# Reading a nanobody interface, step by step

A single arginine sits in a helix at this binding site, among lysine-bearing loops and hydrophobic patches. It belongs to our target, an NAD(P)-binding domain-containing protein from Bacteroidota.

Target sequence: MNITIFGGTGPAGLLVIEKALADGHRVVTYVRPSTSISIENSKLVIIRGELSDAGRIEEAVIGADAVISLIGPKKKSKQLDISIGYMNIIAAMKKTGTKRLITAVSSSYSDPNDSFQFMVSFGVVMLKVLAPGILKDIVTFGDLIRNSGLDWTMARVPMLKTKPAQGNIHIGYAGDGKFSFFELSRADLANFLLAQLDTNDYLYKAPAISK

Our starting binder is a nanobody: QVQLQESGGGLVAAGGSLRLSCAASGNLNIGYVVGWYRQAPGKERELVASIFYEGVADYADSVKGRFTISRDNAKNTVYLAMASLKPEDTAVYYCAAFTALDLLLGSIGGEPEEYWGQGTQVTVSS

The two are predicted to dock like this:
């Protein structure tokens, strides 16, 4: 398949690129101009640009069968930076006719299938106190994806750790008795995101995944 | 920077109690979440208890009702009170601190800030 990857220079994004290439896909990765990327492969094309550059994002999405995105706010992100990125990605996908959008988003983004889980609810309150602009960005781009009209999946993730794939991840929703904020292997996340290329099990769904 | 030091481990008979302490250097404020982890021989490290704020805590099913995590911000210390100890609780216990933002944002874009103690051995004999 032809896969366009955003957020590919983060630790989880590099694993997604490497596994996609190993699986025989052609990969276009969109990276910030200042970011180094050391992966060399004849099936990898690197396009450099900012999330605000709608034209460069469109160039990256042209000819893609699917888009995988791991862009997300950092602790010092400017407000709505990621929402601007998702607006441009979604517009490019609609213009070019690419429908499959597979994303990783924070587990602080709520879903109608969630039930009450005290620690999750308290965590969202803490995020609102500590970083209200970041929370607004998360809710904004989560809603943009949900309302995009694309064939979307949002993997809602806990704190990610760089460690080998462990398998047997929990896939569910807040309040299901097993979801936890505290760990998911970045390798397990990469495997989950790439698996969504071959299934509709989570089409139009935002599962919360954890160890 | 936060540095963590565990204490209070040791040998205890089954059914006994221990209280682990995690003393922090540096300001362990509301922006940090603290967890107690354990690693038994041949097993992966597992989270046993976590605390966002005093009264806001969660536990692994295997320790619910027996372990209590608490946080004393004035002493910059987190505790794990362990009661009704079983041989299966034998492990090295680690205190860890994470920024709340890394925990809640999922650290998608980079490595989380995490701080670990060296660990304290707890051995439960029959």
């Amino acid at each position: 398949m032809n896969i366009t990857i955003f957020g590919g220079t983060g630790p989880a994004g590099l694993l997604v690129i490497e596994k996609a290439l190993a699986d025989g896909h052609r990969v276009v990765t969109y990276v910030r101009p200042s970011t180094s990327i050391s992966i060399e492969n004849s099936k990898l094309v690197i396009i450099r640009g900012e999330l605000s550059d709608a034209g460069r994002i469109e160039e990256a999405v042209i000819g893609a069968d699917a888009v995988i995105s791991l862009i997300g706010p950092k602790k010092k992100s400017k407000q709505l930076d990621i929402s601007i990125g998702y607006m441009n990605i979604i517009a490019a996908m609609k213009k070019t006719g690419t429908k499959r959008l597979i994303t990783a988003v924070s587990s602080s983004y709520s879903d109608p299938n969630d039930s009450f889980q005290f620690m999750v609810s308290f965590g969202v309150v803490m995020l609102k106190v500590l970083a209200p602009g970041i929370l607004k960005d998360i809710v904004t781009f989560g809603d943009l994806i949900r309302n995009s009209g694309l064939d979307w999946t949002m993997a809602r993730v806990p704190m990610l750790k760089t460690k080998p794939a462990q398998g047997n991840i929990h896939i569910g929703y807040a309040g299901d008795g097993k979801f936890s904020f505290f760990e998911l292997s970045r390798a397990d996340l990469a495997n989950f995101l790439l698996a969504q290329l071959d299934t509709n099990d989570y089409l139009y769904k935002a599962p919360a995944i954890s160890k | 920077q936060v540095q963590l030091q565990e204490s209070g481990g040791g040998l205890v008979a089954a059914g006994g109690s221990l209280r682990l302490s995690c003393a922090a250097s540096g300001n362990l404020n509301i922006g940090y979440v603290v967890g107690w982890y354990r690693q038994a021989p041949g097993k992966e490290r597992e989270l046993v208890a976590s605390i966002f704020y005093e009264g806001v805590a969660d536990y692994a099913d295997s320790v619910k009702g027996r372990f209590t995590i608490s946080r004393d911000n004035a002493k910059n210390t987190v505790y794990l009170a362990m009661a009704s100890l079983k041989p299966e609780d034998t492990a090295v216990y680690y205190c860890a601190a994470f920024t709340a933002l890394d925990l809640l944002l999922g650290s998608i874009g980079g490595e989380p800030e995490e701080y670990w103690g060296q660990g304290t051995q707890v051995t439960v004999s029959s």

Residues are numbered sequentially along each chain, not by an antibody scheme. Every structure and verdict here comes from computer prediction rather than experiment. Each step makes substitutions in the running best, initially the starting binder.

## Step 1

Is binding gained or reduced with Asp102→Glu + Glu111→Ser? Prediction: greatly reduced.

In the binder's CDR3 loop, Asp102 forms a salt bridge with target Lys75, while Glu111 pairs with target Arg186 and hydrogen-bonds to target Thr162. Neither replacement keeps these bonds, although Glu102 retains the charge. Either loss could be costly.

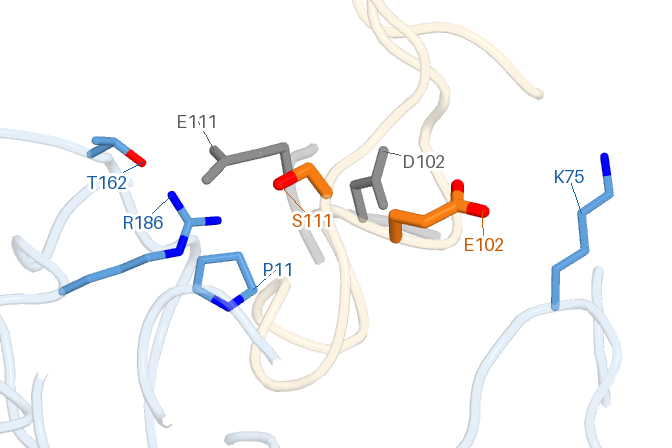
Asp102→Glu + Glu111→Ser near target Lys75, Thr162 and Arg186, with old side chains gray, new ones orange and target residues blue. These views use one predicted model apiece and draw its polar contacts as dashes; the text counts only contacts that most of the models share.

## Step 2

Is complex formation favoured or disfavoured by Phe98→Glu + Ala100→Tyr? Prediction: strongly disfavoured.

Phe98 in CDR3 rests against the target's Met159 and Phe182, and Ala100 grazes its Met126 and Leu130. The variant cannot be placed reliably, so we can only infer a cause: charge on an oily patch, or crowding by tyrosine.

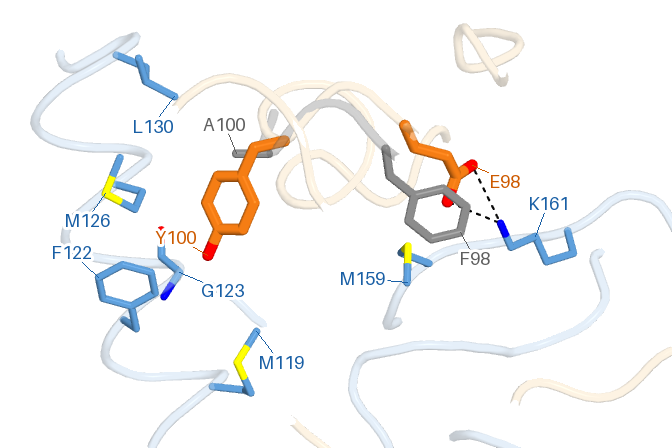
Phe98→Glu + Ala100→Tyr, with target Met126, Leu130 and Met159.

## Step 3

Does Glu111→Pro + Pro112→Phe reduce affinity for the target? Prediction: yes, sharply.

Phe112 touches target Met159 as proline did, but Pro111 makes no lasting contact. The bonds to target Thr162 and Arg186 vanish again, and moving a rigid proline may also reshape CDR3.

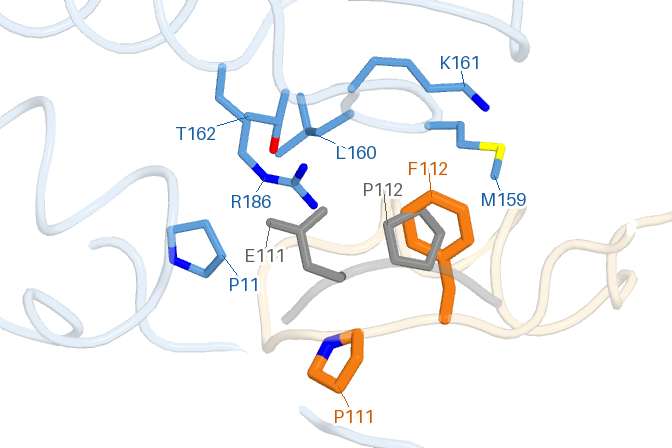
Glu111→Pro + Pro112→Phe, with target Met159, Thr162 and Arg186.

## Step 4

After Gly110→Ser + Glu113→Tyr, does the binder hold on more or less avidly? Prediction: neither, binding looks about the same.

Ser110 keeps glycine's backbone hydrogen bond to target Arg186. Tyr113 gives up a salt bridge to target Lys75, suggesting that this CDR3 charge pair is dispensable. We keep the starting binder.

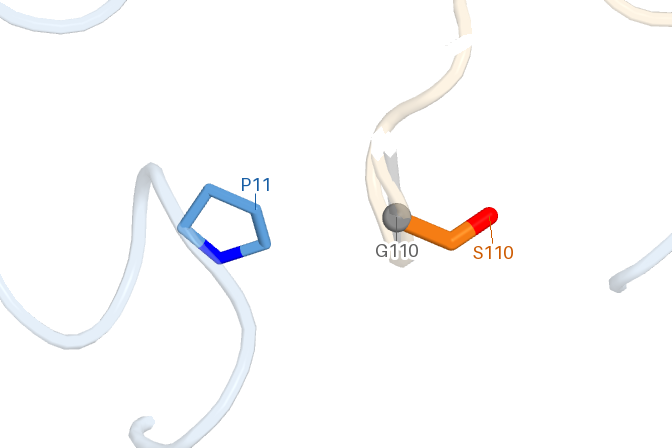
Gly110→Ser beside target Pro11.

## Step 5

Is the Phe98→Leu + Thr99→Leu variant worse at binding than the running best? Prediction: no, it's better.

Leu98 preserves the hydrophobic contact with target Met159 and Phe182, so an aromatic ring seems unnecessary. Leu99 leans on target Lys75, which threonine only brushes; lysine's long carbon stem can accept such a partner. The binder's Leu104 gains a backbone hydrogen bond to target Ser108, while its Glu113 loses the salt bridge. Both substitutions carry forward.

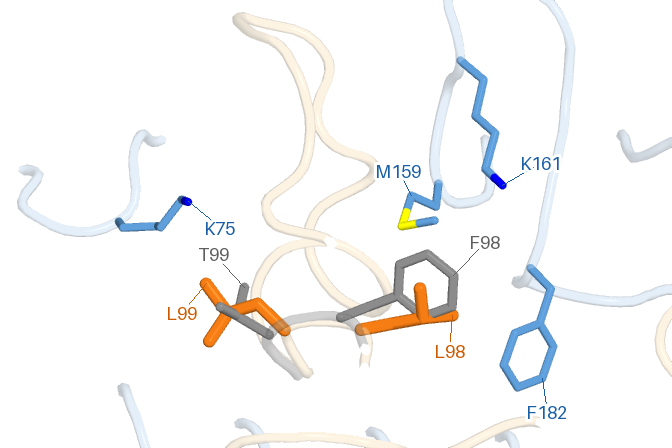
Phe98→Leu + Thr99→Leu, with target Lys75, Met159 and Phe182.

## Step 6

Does the Ser107→Val + Glu111→Asp variant bind the target worse than the running best? Prediction: yes, far worse.

Ser107 in CDR3 hydrogen-bonds to the backbone of target Leu160 and, through its own backbone, to target Arg186. Valine trades both bonds for contact with target Leu70 and Val157. Asp111 keeps glutamate's partners, so suspicion falls on the missing hydroxyl, though the shorter acid may contribute.

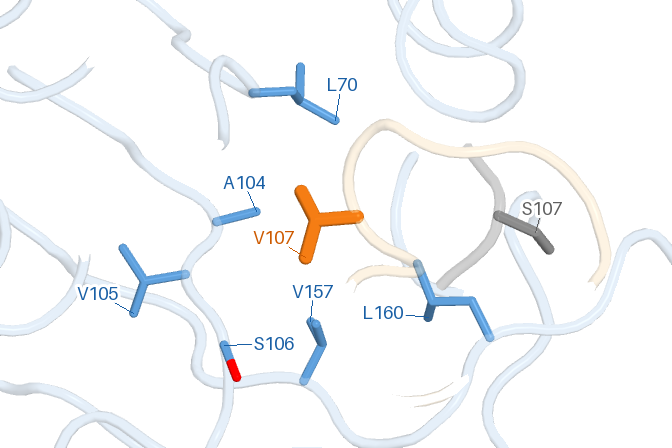
Ser107→Val near target Leu70, Val157 and Leu160, with the old binder laid onto the new pose.

## Step 7

Do we gain or lose binding with Phe52→Tyr + Ser107→Asp? Prediction: we lose.

Phe52 in CDR2 lies against the target's Met119, Phe122, Met126 and Phe181. Tyrosine adds hydrogen bonds to the backbone of target Met119 and Gly123 but leaves Met126 and Phe181. Asp107 loses the bond to target Leu160, whose backbone may need a donor that aspartate lacks. The new bonds apparently fail to compensate.

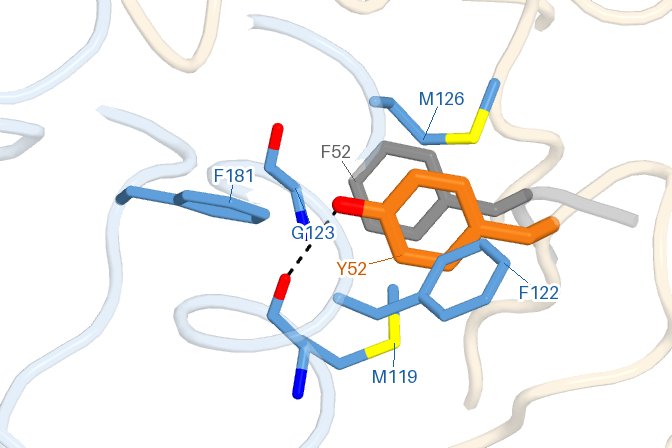
Phe52→Tyr among target Met119, Phe122, Gly123, Met126 and Phe181.

## Step 8

Does Tyr32→His + Gly110→Ser favour or disfavour the complex? Prediction: it favours it.

Neither tyrosine nor histidine at CDR1 position 32 touches the target consistently, and Ser110 keeps the same backbone bond to target Arg186. Elsewhere, the binder's Ile30, Leu101 and Glu114 gain contact with target Met126, Leu130 and Met159, respectively. The substituted residues' own contacts don't explain the gain. Both join the running best.

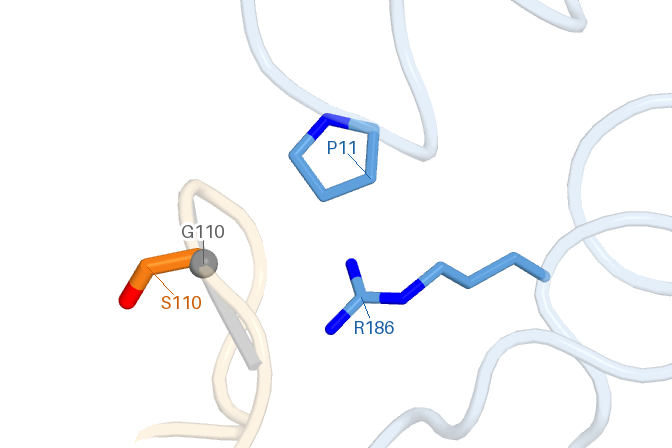
Gly110→Ser, with target Pro11 and Arg186.

## Step 9

Is affinity reduced by Leu101→Phe + Glu111→Phe? Prediction: yes, it falls steeply.

Phe101 in CDR3 keeps leucine's contacts with target Lys75 and Leu130 and adds Ala131 and Ile134, but the binder's Asp102 loses its salt bridge. Phe111 meets target Pro11 in place of Thr162 and Arg186. Extra hydrophobic contact seems a poor exchange for these polar bonds.

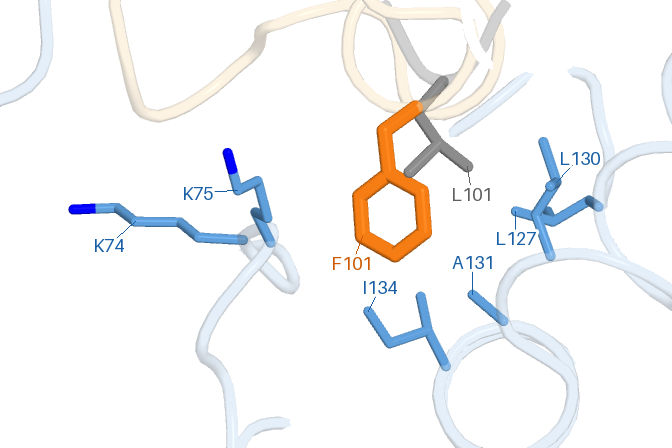
Leu101→Phe, with target Lys75, Leu130, Ala131 and Ile134.

## Step 10

With Ala100→Val + Ser107→Thr, is the target bound more or less avidly? Prediction: more avidly.

Val100 settles against target Leu130, which alanine hardly reaches. Thr107 keeps a hydroxyl and both of serine's bonds, and adds another to target Arg186. Together these plausibly outweigh the backbone bond lost between binder Gly106 and target Leu160. We carry both forward.

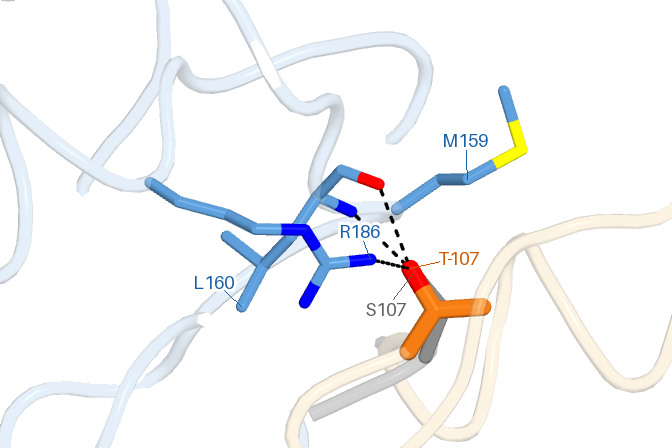
Ser107→Thr, with target Met159, Leu160 and Arg186.

## Step 11

Is Leu105→Gln + Glu111→Leu worse for binding than the running best? Prediction: yes, much worse.

Leu105 in CDR3 nestles against target Leu127 and Ile134. This pair puts an amide by that oily surface and removes the acid facing target Arg186. Both are plausible mismatches, but no dependable bound structure emerges to tell us more.

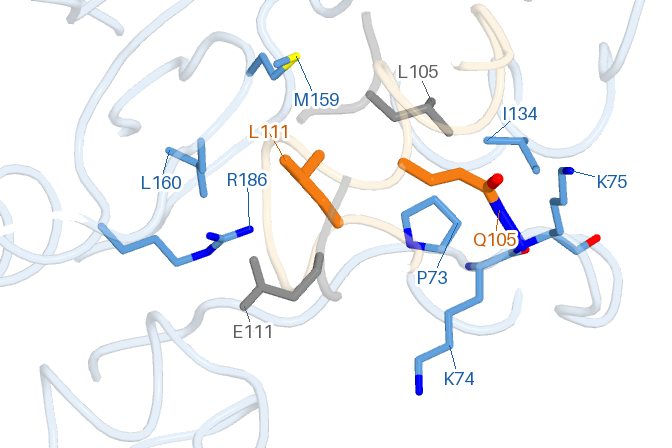
Leu105→Gln + Glu111→Leu, with target Lys75, Ile134 and Arg186.

## Step 12

Does the Leu99→Asn + Thr107→Ser variant fall behind the running best in binding the target? Prediction: yes, it is worse.

Leu99 by now only skims target Lys75, as does asparagine. Ser107 gives back the extra bond to target Arg186, and binder Val100 leaves target Leu130, although the Gly106 backbone bond returns. This fits a preference for threonine without isolating it.

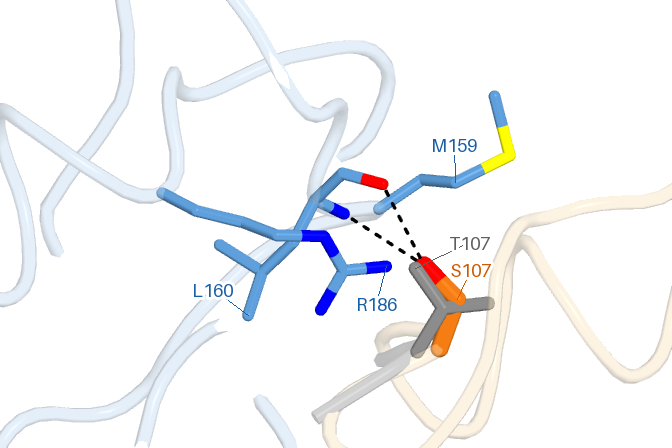
Thr107→Ser, with target Met159, Leu160 and Arg186.

## Step 13

Is binding gained or reduced with Leu101→Trp + Gly109→Leu? Prediction: reduced.

Trp101 reaches beyond target Lys75 to Ala131 and Ile134, and Leu109, also in CDR3, touches target Gly72 and Lys74 where glycine makes little contact. Yet the binder loses Asp102's salt bridge and Ile108's backbone bond to target Arg186. As in step 9, a ring at 101 may disturb its acidic neighbour.

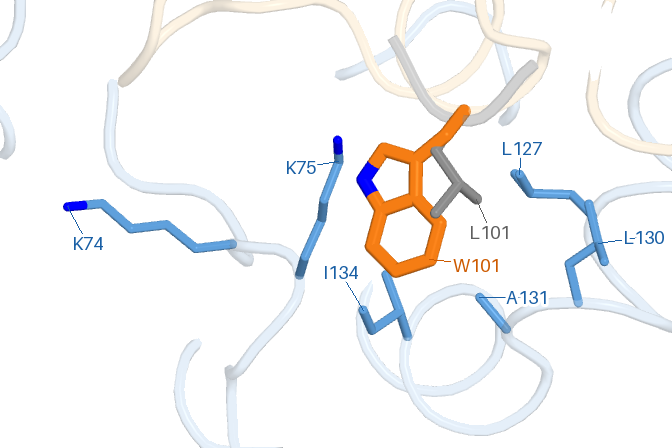
Leu101→Trp, with target Lys75, Ala131 and Ile134.

## Step 14

Is complex formation favoured or disfavoured by Asp58→Ser + Glu114→Met? Prediction: heavily disfavoured.

Ser58 in CDR2 still touches target Met119. Met114 in CDR3 stays beside target Met159 and Lys161 but cannot form glutamate's salt bridge to the lysine. That is the clearest suspect, though removing two negative charges near a site with several basic residues may matter too.

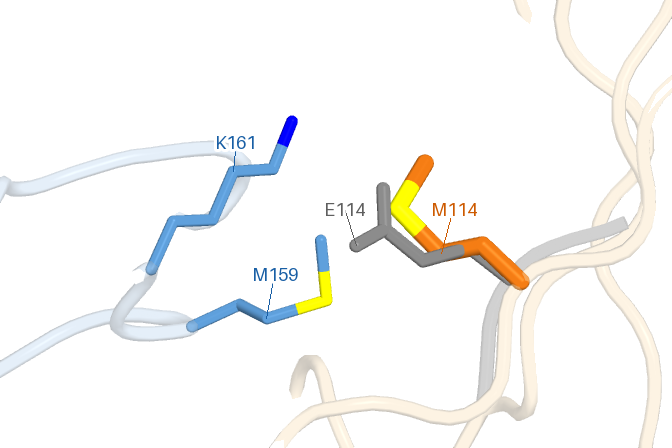
Glu114→Met, with target Met159 and Lys161.

## Step 15

Does Gly31→Met + Leu105→Phe lower the binder's affinity? Prediction: yes, by a wide margin.

Met31 in CDR1 makes firmer contact with target Leu130 than glycine does. Phe105 keeps target Ile134 but exchanges Leu127 for Ile138, and binder Glu113 loses a salt bridge it had regained. The ring may be too bulky, or CDR1 may need glycine's flexibility; the contacts don't settle it.

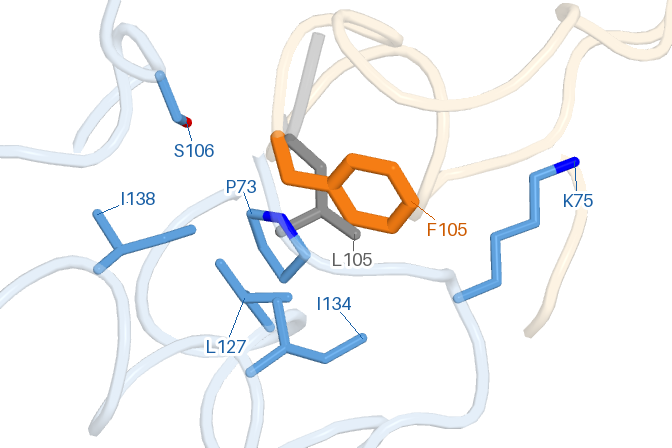
Leu105→Phe, with target Leu127, Ile134 and Ile138.

## Step 16

After Leu105→Thr + Ile108→Leu, is binding more or less avid? Prediction: neither, it looks essentially unchanged.

Thr105 keeps target Leu127 but not Ile134. Leu108 in CDR3 keeps the target's Ala104 and Leu160, losing its Leu70, Val105 and Val157 and the backbone bond to its Arg186. New contacts from binder Val100 and Leu104 may compensate. The running best stands.

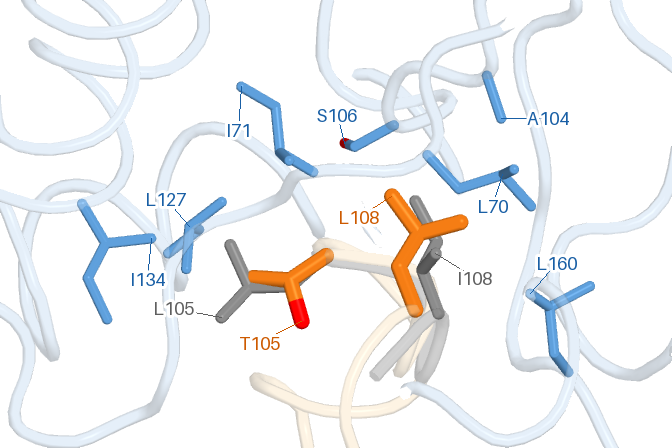
Leu105→Thr + Ile108→Leu, with target Leu70, Ala104, Leu127, Ile134 and Leu160.

## Step 17

Is the Leu103→Val + Thr107→Asp variant worse at binding than the running best? Prediction: yes, far worse.

Leu103 in CDR3 spans the target's Met159, Phe181 and Phe182; the shorter valine misses Met159. Asp107 keeps only the backbone bond to target Arg186, losing both of threonine's other hydrogen bonds. Even beside an arginine, an acid seems a poor substitute for this hydroxyl.

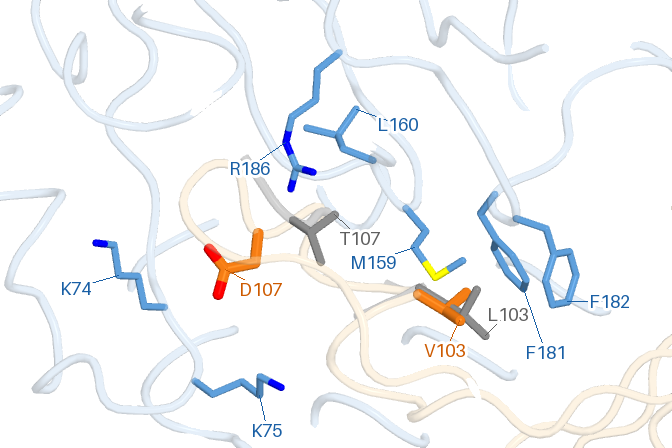
Leu103→Val + Thr107→Asp, with target Met159, Leu160, Phe181, Phe182 and Arg186.

## What does this target want?

The best design comes from step 10 and carries Tyr32→His + Phe98→Leu + Thr99→Leu + Ala100→Val + Ser107→Thr + Gly110→Ser. It is predicted to bind far better than the start, with a confidently modelled interface.

Final sequence: QVQLQESGGGLVAAGGSLRLSCAASGNLNIGHVVGWYRQAPGKERELVASIFYEGVADYADSVKGRFTISRDNAKNTVYLAMASLKPEDTAVYYCAALLVLDLLLGTIGSEPEEYWGQGTQVTVSS

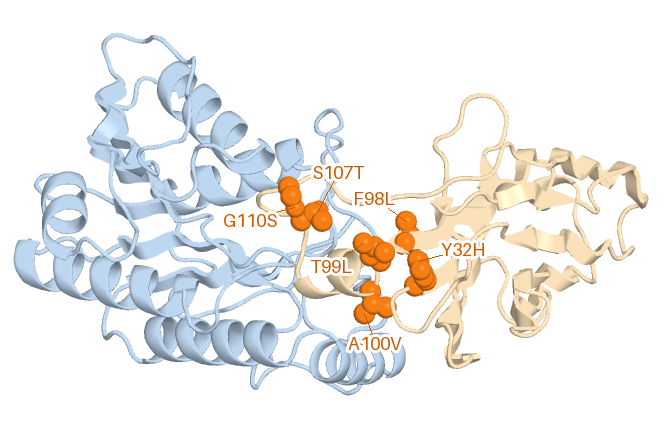
The whole final complex, with the target pale blue, the binder pale orange and side chains that differ from the start as orange spheres.

Because substitutions come in pairs, preferences at single positions remain inferences. Around target Arg186, the predictions favour a small hydroxyl side chain at binder position 107, preferably threonine, which also bonds to the target's Leu160 backbone. They favour glutamate at 111: every variant replacing it fares far worse, even with aspartate. They also support keeping the binder's Asp102 and Glu114 opposite target Lys75 and Lys161, while its Glu113 looks less important.

On the oily surfaces, the predictions favour leucines at binder positions 98 and 103 against target Met159 and Phe182, valine at 100 against target Leu130, and phenylalanine at 52 against the helix bearing target Phe122. Binder positions 105 and 108 tolerate modest change, to threonine and leucine together.

The predictions argue against charge at binder position 98, aromatic rings at 101, glutamine or phenylalanine at 105, and losing the hydroxyl at 107. Above all, they favour modest hydrophobic adjustments that leave the main polar bonds in place.